The target is small ribosomal subunit protein uS10.

Target sequence: MSMAEKKPEVPQISAKNWVRITLTAANVKPLEVVSADLIKRAKDQNLRVKGPVRMPTKILRITTRKTPCGEGSKTWDRFQMRIHKRVIDLLSTDEAAQQLKHIYLEPGVNCDVKVAGDA

Starting nanobody, numbered sequentially along its chain: QVQLQESGGGLVQPGGSLRLSCAASGFSNSDIVFGWVRQAPGEGREWVSAIIQAVNAAYYADSVKGRFTIARDNVKNTLYLLMDSLKSDDTAVYYCARQDIDEDTDKAEFSYWGQGTQVTVSS

Here is the predicted structure of the unmutated complex.
């Protein structure tokens, strides 16, 4: 009924939200190791976990030399790498998710944490 | 608003060393590649080095590997290129550059460039 709680917002630092952890790397093997360990730690804390989701691999290209020949010339050398991406969603507080991110400061794997909205 | 400002260029003798600096915004974004590109007189642009945050690693062109070091200082929001054992063919305008990575970009060139700083290696 109308108990006049016009805005009974949950006060928040203890509230859990879906938190998206994005892992990226050039090598799949360390990416899989970090993904598995993160999921294990989240399940050990009894957090609800979705994923890992394998996102499309991005190819990063940087021209190593700009050649004056503009047609199918073999003088183009490009730095090229594949960037692999996994997404893991946790039902967690933002602080717990950031703490998990800090544990995985490995060379070759990048970890980014974002809070999903109300959904 | 992307801002890239290079400094530290100058005249140096062969075998000498020089440190270039680039004040840059947006260092905390993991979807960004920072790098150095150079252009010698009468030549096209040549990629020199890059730091790729998505893989937390640095990469170098073969022509500078072992002599140049790219570094980043997240506290000062500054990208560096430490150049050792300079040779006359390292003479060029050096540009700090940035490229944003997203899921649907496949660019072969950096999107943002500074004004450049001149490096001259001459006896």
């Amino acid at each position: 009924m109308s108990m006049a709680e016009k805005k009974p917002e949950v006060p928040q630092i203890s509230a859990k939200n879906w938190v998206r952890i994005t892992l990226t790397a050039a090598n799949v093997k360390p990416l899989e190791v970090v993904s598995a360990d993160l999921i294990k730690r989240a399940k050990d804390q009894n957090l609800r976990v979705k994923g890992p989701v394998r996102m499309p691999t991005k190819i990063l290209r940087i021209t190593t030399r700009k050649t004056p020949c503009g047609e199918g010339s073999k003088t183009w050398d490009r730095f090229q790498m594949r960037i692999h991406k996994r997404v893991i969603d946790l039902l967690s507080t933002d602080e717990a998710a950031q703490q998990l991110k800090h544990i995985y400061l490995e060379p070759g794997v990048n970890c980014d944490v974002k809070v999903a909205g109300d959904a | 608003q992307v801002q890239l400002q290079e400094s530290g260029g100058g005249l140096v003798q062969p075998g000498g060393s020089l440190r270039l600096s680039c004040a840059a915004s947006g260092f905390s974004n993991s979807d960004i590649v920072f790098g150095w590109v150079r252009q010698a007189p009468g030549e096209g642009r040549e990629w020199v080095s890059a730091i790729i945050q998505a893989v937390n690693a640095a990469y170098y062109a073969d022509s500078v590997k072992g002599r140049f070091t790219i570094a980043r200082d997240n506290v000062k929001n500054t990208l560096y290129l430490l150049m050792d054992s300079l040779k006359s063919d390292d003479t060029a305008v050096y540009y700090c550059a940035r490229q944003d990575i997203d899921e649907d970009t496949d660019k072969a060139e950096f999107s943002y460039w500074g004004q450049g700083t001149q490096v001259t290696v001459s006896s």

The structures and binding outcomes below are all predictions, with no laboratory measurements behind them.

Q: In round 1, what happens when the binder takes Ile52Thr in its CDR2 loop, plus Ile101Val, Asp104Arg and Asp106Thr in CDR3?

A: The variant is predicted to bind worse, so the start remains the best design so far. Originally, binder Ile52 rests against target Leu60, Phe79 and Met81, and binder Asp106 forms a salt bridge with target Arg61. The other two positions make little or no contact. Polar threonine may suit that hydrophobic patch poorly, but the variant has no reliable pose and no substitution can be singled out.

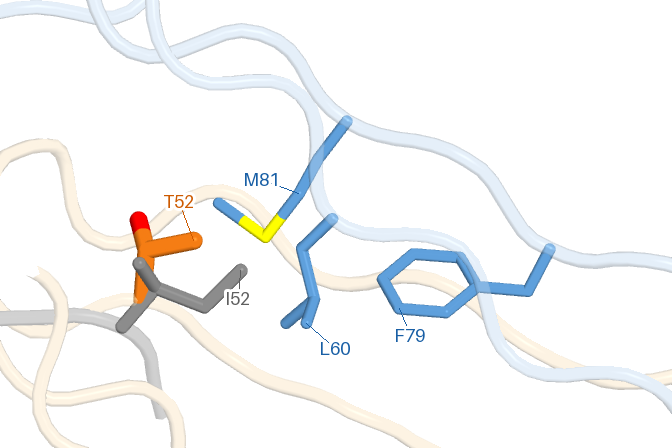
Ile52Thr is shown with the old side chain in gray, the new one in orange, and target Leu60, Phe79 and Met81 in blue. Throughout, dashed lines are the polar contacts of just the one model drawn; the text goes by what most predictions agree on, which may be fewer bonds.

Q: How does round 2 fare with Ala54Met, Val55Ile and Asn56Ile in CDR2, plus Asp106Arg in CDR3?

A: The set is predicted to impair binding and is dropped. Beforehand, binder Ala54 touches target Ile83 and hydrogen-bonds through its backbone to Thr24, while binder Val55 nestles against target Ala25, Ala26 and Met81. Larger side chains could crowd this area, and arginine could repel target Arg61, but the new placement is too uncertain to tell.

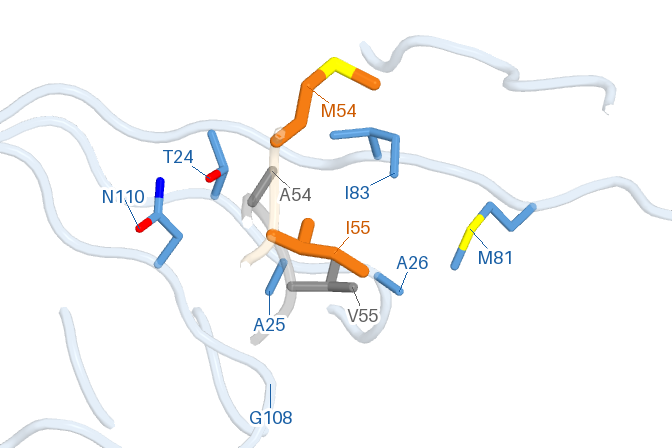
Val55Ile and Ala54Met appear near target Thr24, Ala25, Ala26, Met81 and Ile83.

Q: Round 3 combines Ala54Pro and Val55Ala in CDR2 with Gln99Tyr and Phe110Ile in CDR3. What follows?

A: This variant is predicted to bind worse, and the start stays. Alanine offers less hydrophobic surface than binder Val55, proline constrains the loop, and isoleucine removes the ring that binder Phe110 lays against target Ile62. Any of these might matter, as might the bulkier tyrosine, but no dependable pose emerges.

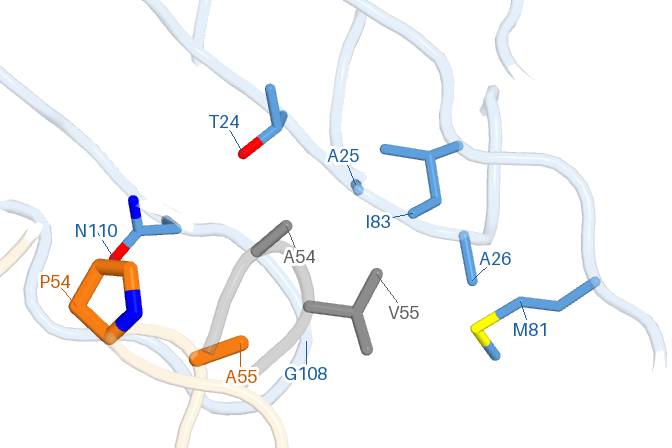
Val55Ala and Ala54Pro are overlaid on the earlier pose, near target Thr24, Ala25, Ala26, Met81 and Ile83.

Q: What does Ala54Leu in CDR2 do alone in round 4?

A: Predicted binding is about the same, so it is not kept. Leucine preserves the backbone hydrogen bond to target Thr24 and the contact with Ile83, and adds packing against Thr24. There seems to be room for it, with no clear benefit.

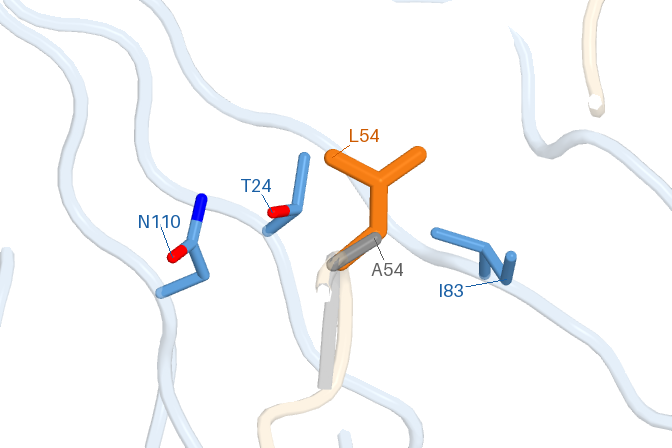
Ala54Leu is shown beside target Thr24, Ile83 and Asn110.

Q: What if round 5 joins Ala54Leu with Ala50Val in CDR2 and Ala108Tyr and Glu109Asp in CDR3?

A: The combination is predicted to improve binding and becomes the best design so far. Where binder Ala50 only grazed target Ile62, valine meets Phe79, and binder Leu54 again lies against target Thr24 and Ile83. Binder position 108 trades a backbone hydrogen bond with target Thr63 for packing against Leu60, while framework Arg45 gains a backbone bond with target Arg65. Since Ala54Leu alone changes little, the gain probably needs at least one of its companions.

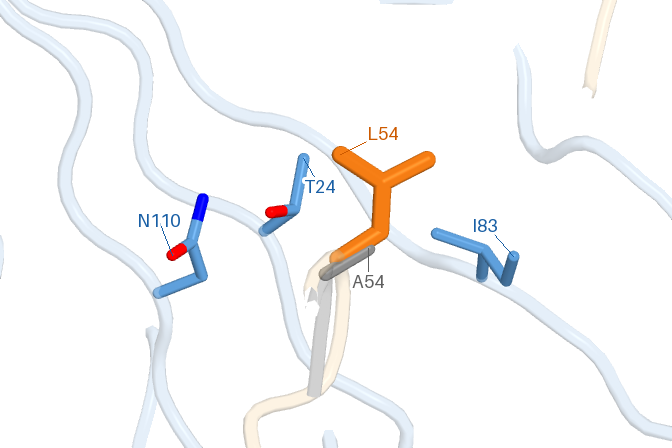
Ala54Leu appears in the combined variant with target Thr24, Ile83 and Asn110.

Q: Round 6 tries Val33Trp in CDR1. How does it compare?

A: Predicted binding is essentially unchanged, and valine stays. Binder Val33 touches target Leu60 and Ile62, whereas tryptophan keeps only Ile62 and the pose shifts. Among other changes, binder Ile32 picks up target Leu60 and binder Phe110 leaves target Ile62, so gains and losses may cancel.

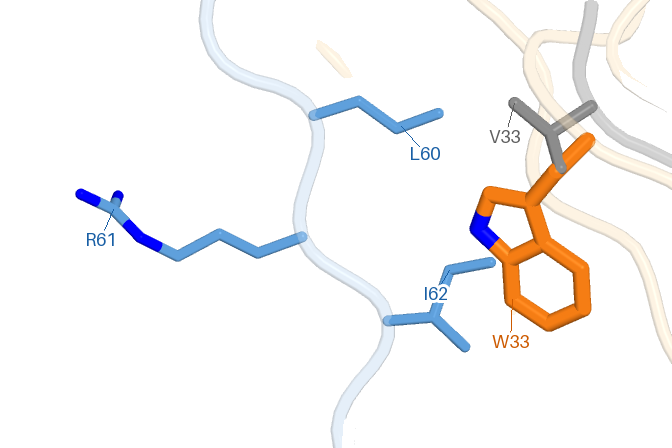
Val33Trp is shown near target Leu60, Arg61 and Ile62.

Q: What comes of Gln53Leu and Leu54Asp in CDR2 with Asp102Tyr in CDR3 in round 7?

A: The variant is predicted to bind far worse and is discarded. Binder Gln53 and Asp102 only brush the target beforehand, while Leu54 sits against target Thr24 and Ile83. Burying charged aspartate there would plausibly be costly, though three substitutions and no trustworthy pose leave the cause open.

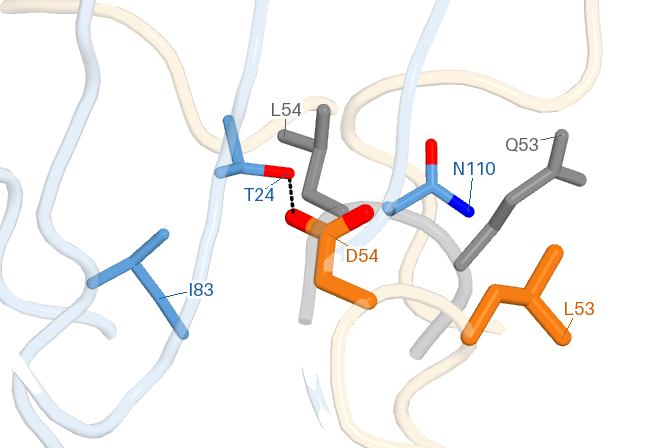
Leu54Asp and Gln53Leu appear beside target Thr24, Ile83 and Asn110.

Q: In round 8, CDR3 receives Asp106Met, Tyr108Ala and Asp109Glu. What is the result?

A: Together they are predicted to improve binding, and all are carried forward, the latter two restoring starting residues. Binder Asp106 by now only skims target Ile59. Methionine instead lies against target Lys58, Leu60 and Ile83, with a backbone hydrogen bond to Arg61. Binder Ala108 gives up tyrosine's packing but bonds to the backbones of target Arg61 and Thr63, and binder Phe110 also bonds to Thr63. The loop thus appears to pair with a target strand while methionine covers hydrophobic surface nearby, although the credit belongs to the set.

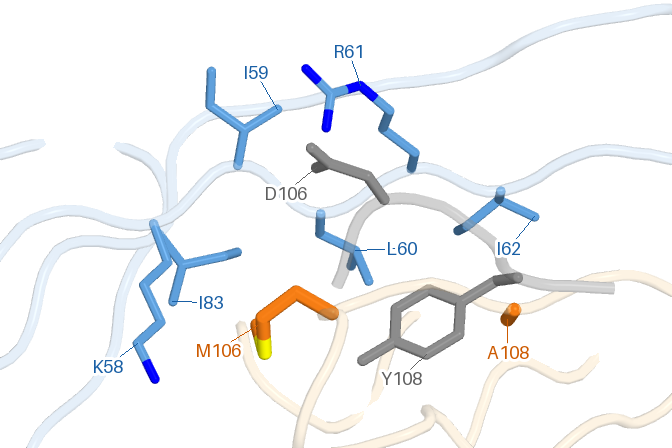
Tyr108Ala and Asp106Met are shown along target Lys58 to Ile62, with Ile83.

Q: How does Gln99Ala in CDR3 affect the design in round 9?

A: It is predicted to improve binding and is kept. Neither side chain holds a steady contact with the target, so direct contacts do not explain this. Elsewhere, binder Ser30 and Gln53 gain hydrogen bonds to target Asp112 and Asn110, respectively. Perhaps the smaller residue lets the loops settle differently.

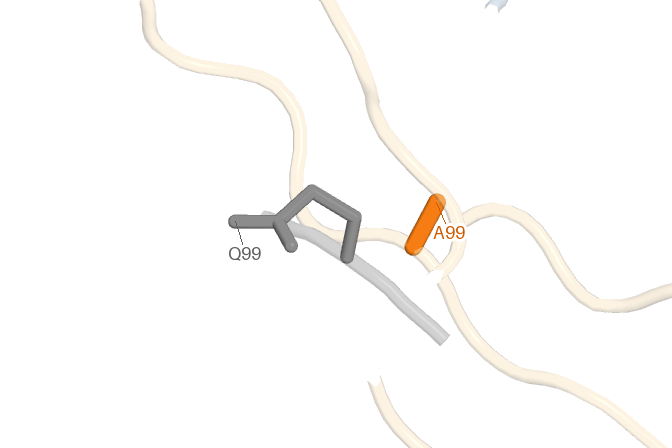
Gln99Ala is shown with no target residue close enough to draw.

Q: And Asp31Tyr in CDR1, in round 10?

A: This variant is predicted to bind better and becomes the best design so far. Aspartate has no lasting target contact, and tyrosine only grazes target Lys85. Binder Glu109 gains a salt bridge with target Arg65, while binder Ile52 loses touch with target Leu60. The local contacts give no clear reason for the gain.

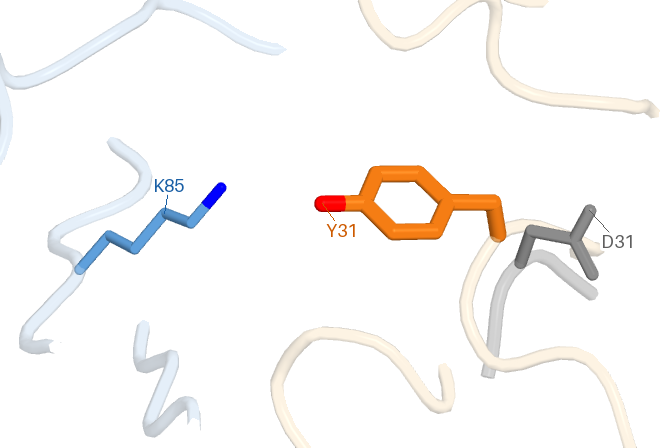
Asp31Tyr appears near target Lys85.

Q: Round 11 puts Val55Glu into CDR2. What happens?

A: The substitution is predicted to impair binding severely, so valine stays. Valine fits against target Ala25, Ala26 and Met81, all nonpolar. Glutamate would probably have to shed water there with no partner for its charge, though the variant cannot be placed reliably.

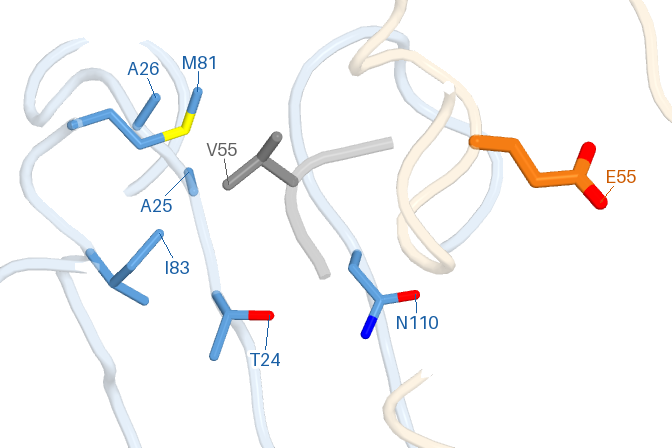
Val55Glu is overlaid on the earlier pose, near target Ala25, Ala26 and Met81.

Q: What is the effect of Ile52Val in CDR2 in round 12?

A: Predicted binding stays about level, and isoleucine is retained. Binder Ile52 reaches target Ile62, Phe79 and Met81, while the shorter valine reaches only Met81. The position seems to tolerate a small trim that keeps it hydrophobic, perhaps helped by a new backbone bond between binder Arg45 and target Lys66.

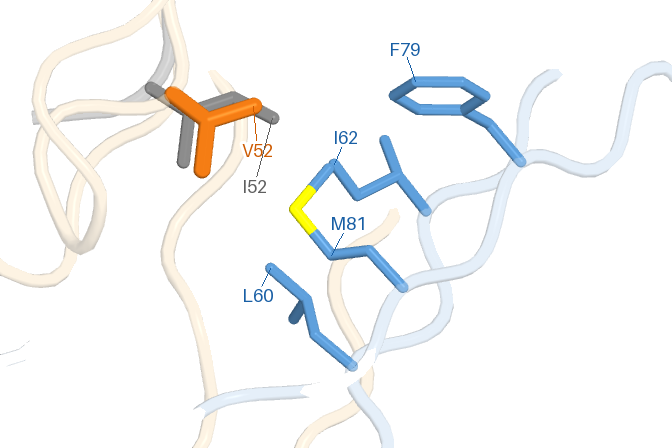
Ile52Val is shown with target Leu60, Ile62, Phe79 and Met81.

Q: Round 13 brings Asn56Ile and Tyr59Met in CDR2 and Phe110Asn in CDR3. How do they fare?

A: The variant is predicted to bind worse and is set aside. Isoleucine keeps binder Asn56's packing against target Gly108, Val109 and Asn110, but loses its hydrogen bonds to the backbones of Glu106, Gly108 and Val109. Binder Met59, like tyrosine, covers target Phe79 and Met81. Binder Asn110 loses contact with target Ile62 but adds a hydrogen bond to Thr64. The lost loop bonds or aromatic rings could be responsible.

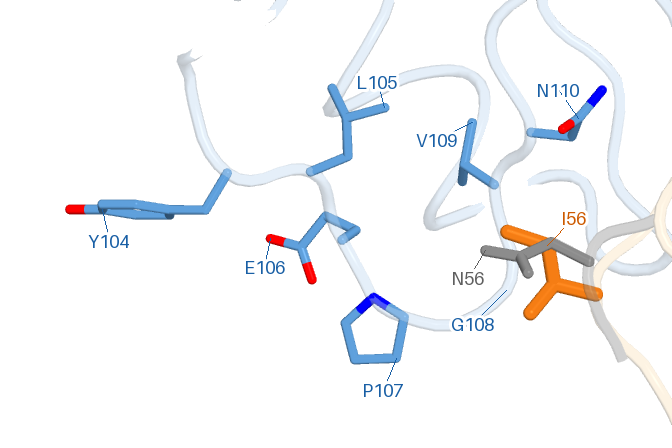
Asn56Ile appears beside target Tyr104 to Asn110.

Q: What about Asn56Arg by itself in round 14?

A: The variant is predicted to bind about equally well, and asparagine stays. Arginine keeps this CDR2 position's packing and its hydrogen bonds to the backbones of target Glu106 and Val109, losing only the bond with Gly108. Set beside isoleucine, this suggests that donating hydrogen bonds matters more here than size.

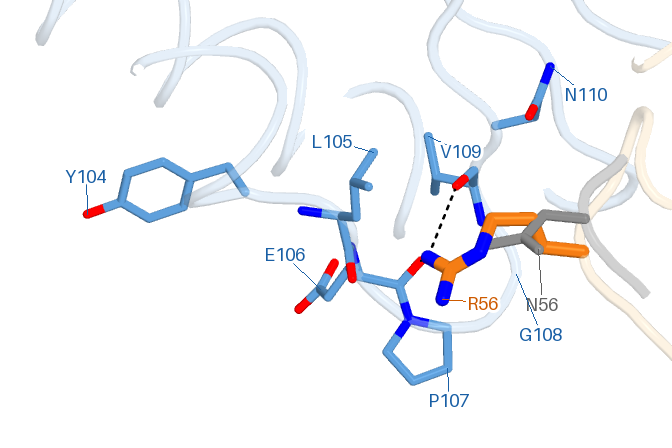
Asn56Arg is shown alongside target Tyr104 to Asn110.

Q: In round 15, what does Val55Trp do in CDR2?

A: It is predicted to impair binding greatly and is not kept. Tryptophan retains valine's partners and adds target Thr24, Ile83, Gly108 and Val109. However, binder Ser30 and Gln53 lose their hydrogen bonds to target Asn110, and Ser30 also loses Asp112. The large ring may push neighbouring binder residues out of place, so touching more surface need not mean fitting better.

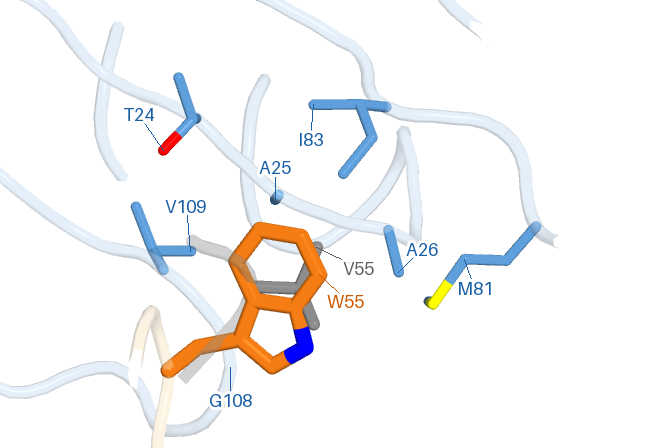
Val55Trp appears among target Thr24, Ala25, Ala26, Met81, Ile83, Gly108 and Val109.

The best design overall comes from round 10 and carries Asp31Tyr, Ala50Val, Ala54Leu, Gln99Ala and Asp106Met. It is predicted to bind far better than the start, with a confidently modelled interface.

Final sequence: QVQLQESGGGLVQPGGSLRLSCAASGFSNSYIVFGWVRQAPGEGREWVSVIIQLVNAAYYADSVKGRFTIARDNVKNTLYLLMDSLKSDDTAVYYCARADIDEDTMKAEFSYWGQGTQVTVSS

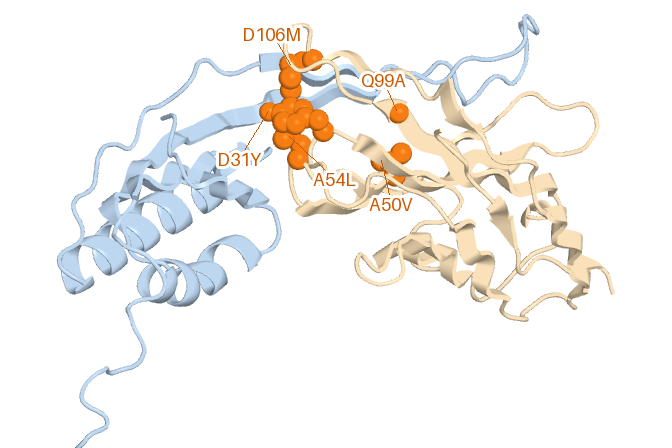
The final complex shows the target in pale blue and the binder in pale orange, with side chains that differ from the start as orange spheres.

The predictions favor a binder that covers the target's hydrophobic strand surface and hydrogen-bonds to its exposed backbone. In CDR2, this means hydrophobic residues at 52 and 59 over target Phe79 and Met81, a nonpolar residue at 54, and compact valine at 55 against target Ala25, Ala26 and Met81. Binder position 56 appears to suit a hydrogen-bond donor facing the target loop, while polar Ser30 and Gln53 engage target Asn110.

In CDR3, the favored design pairs the backbones of 106, 108 and 110 with target Arg61 and Thr63. Binder Met106 and Phe110 supply packing around a small Ala108, and Glu109 meets target Arg65. Binder Ala99 and Tyr31 each improve predicted binding despite little or no direct contact.

The predictions most clearly disfavor a negative charge or a bulky ring at binder position 55. With less certainty, because these appear only in combinations, they also argue against aspartate at 54, a polar residue at 52, a nonpolar one at 56, and losing the ring at 110.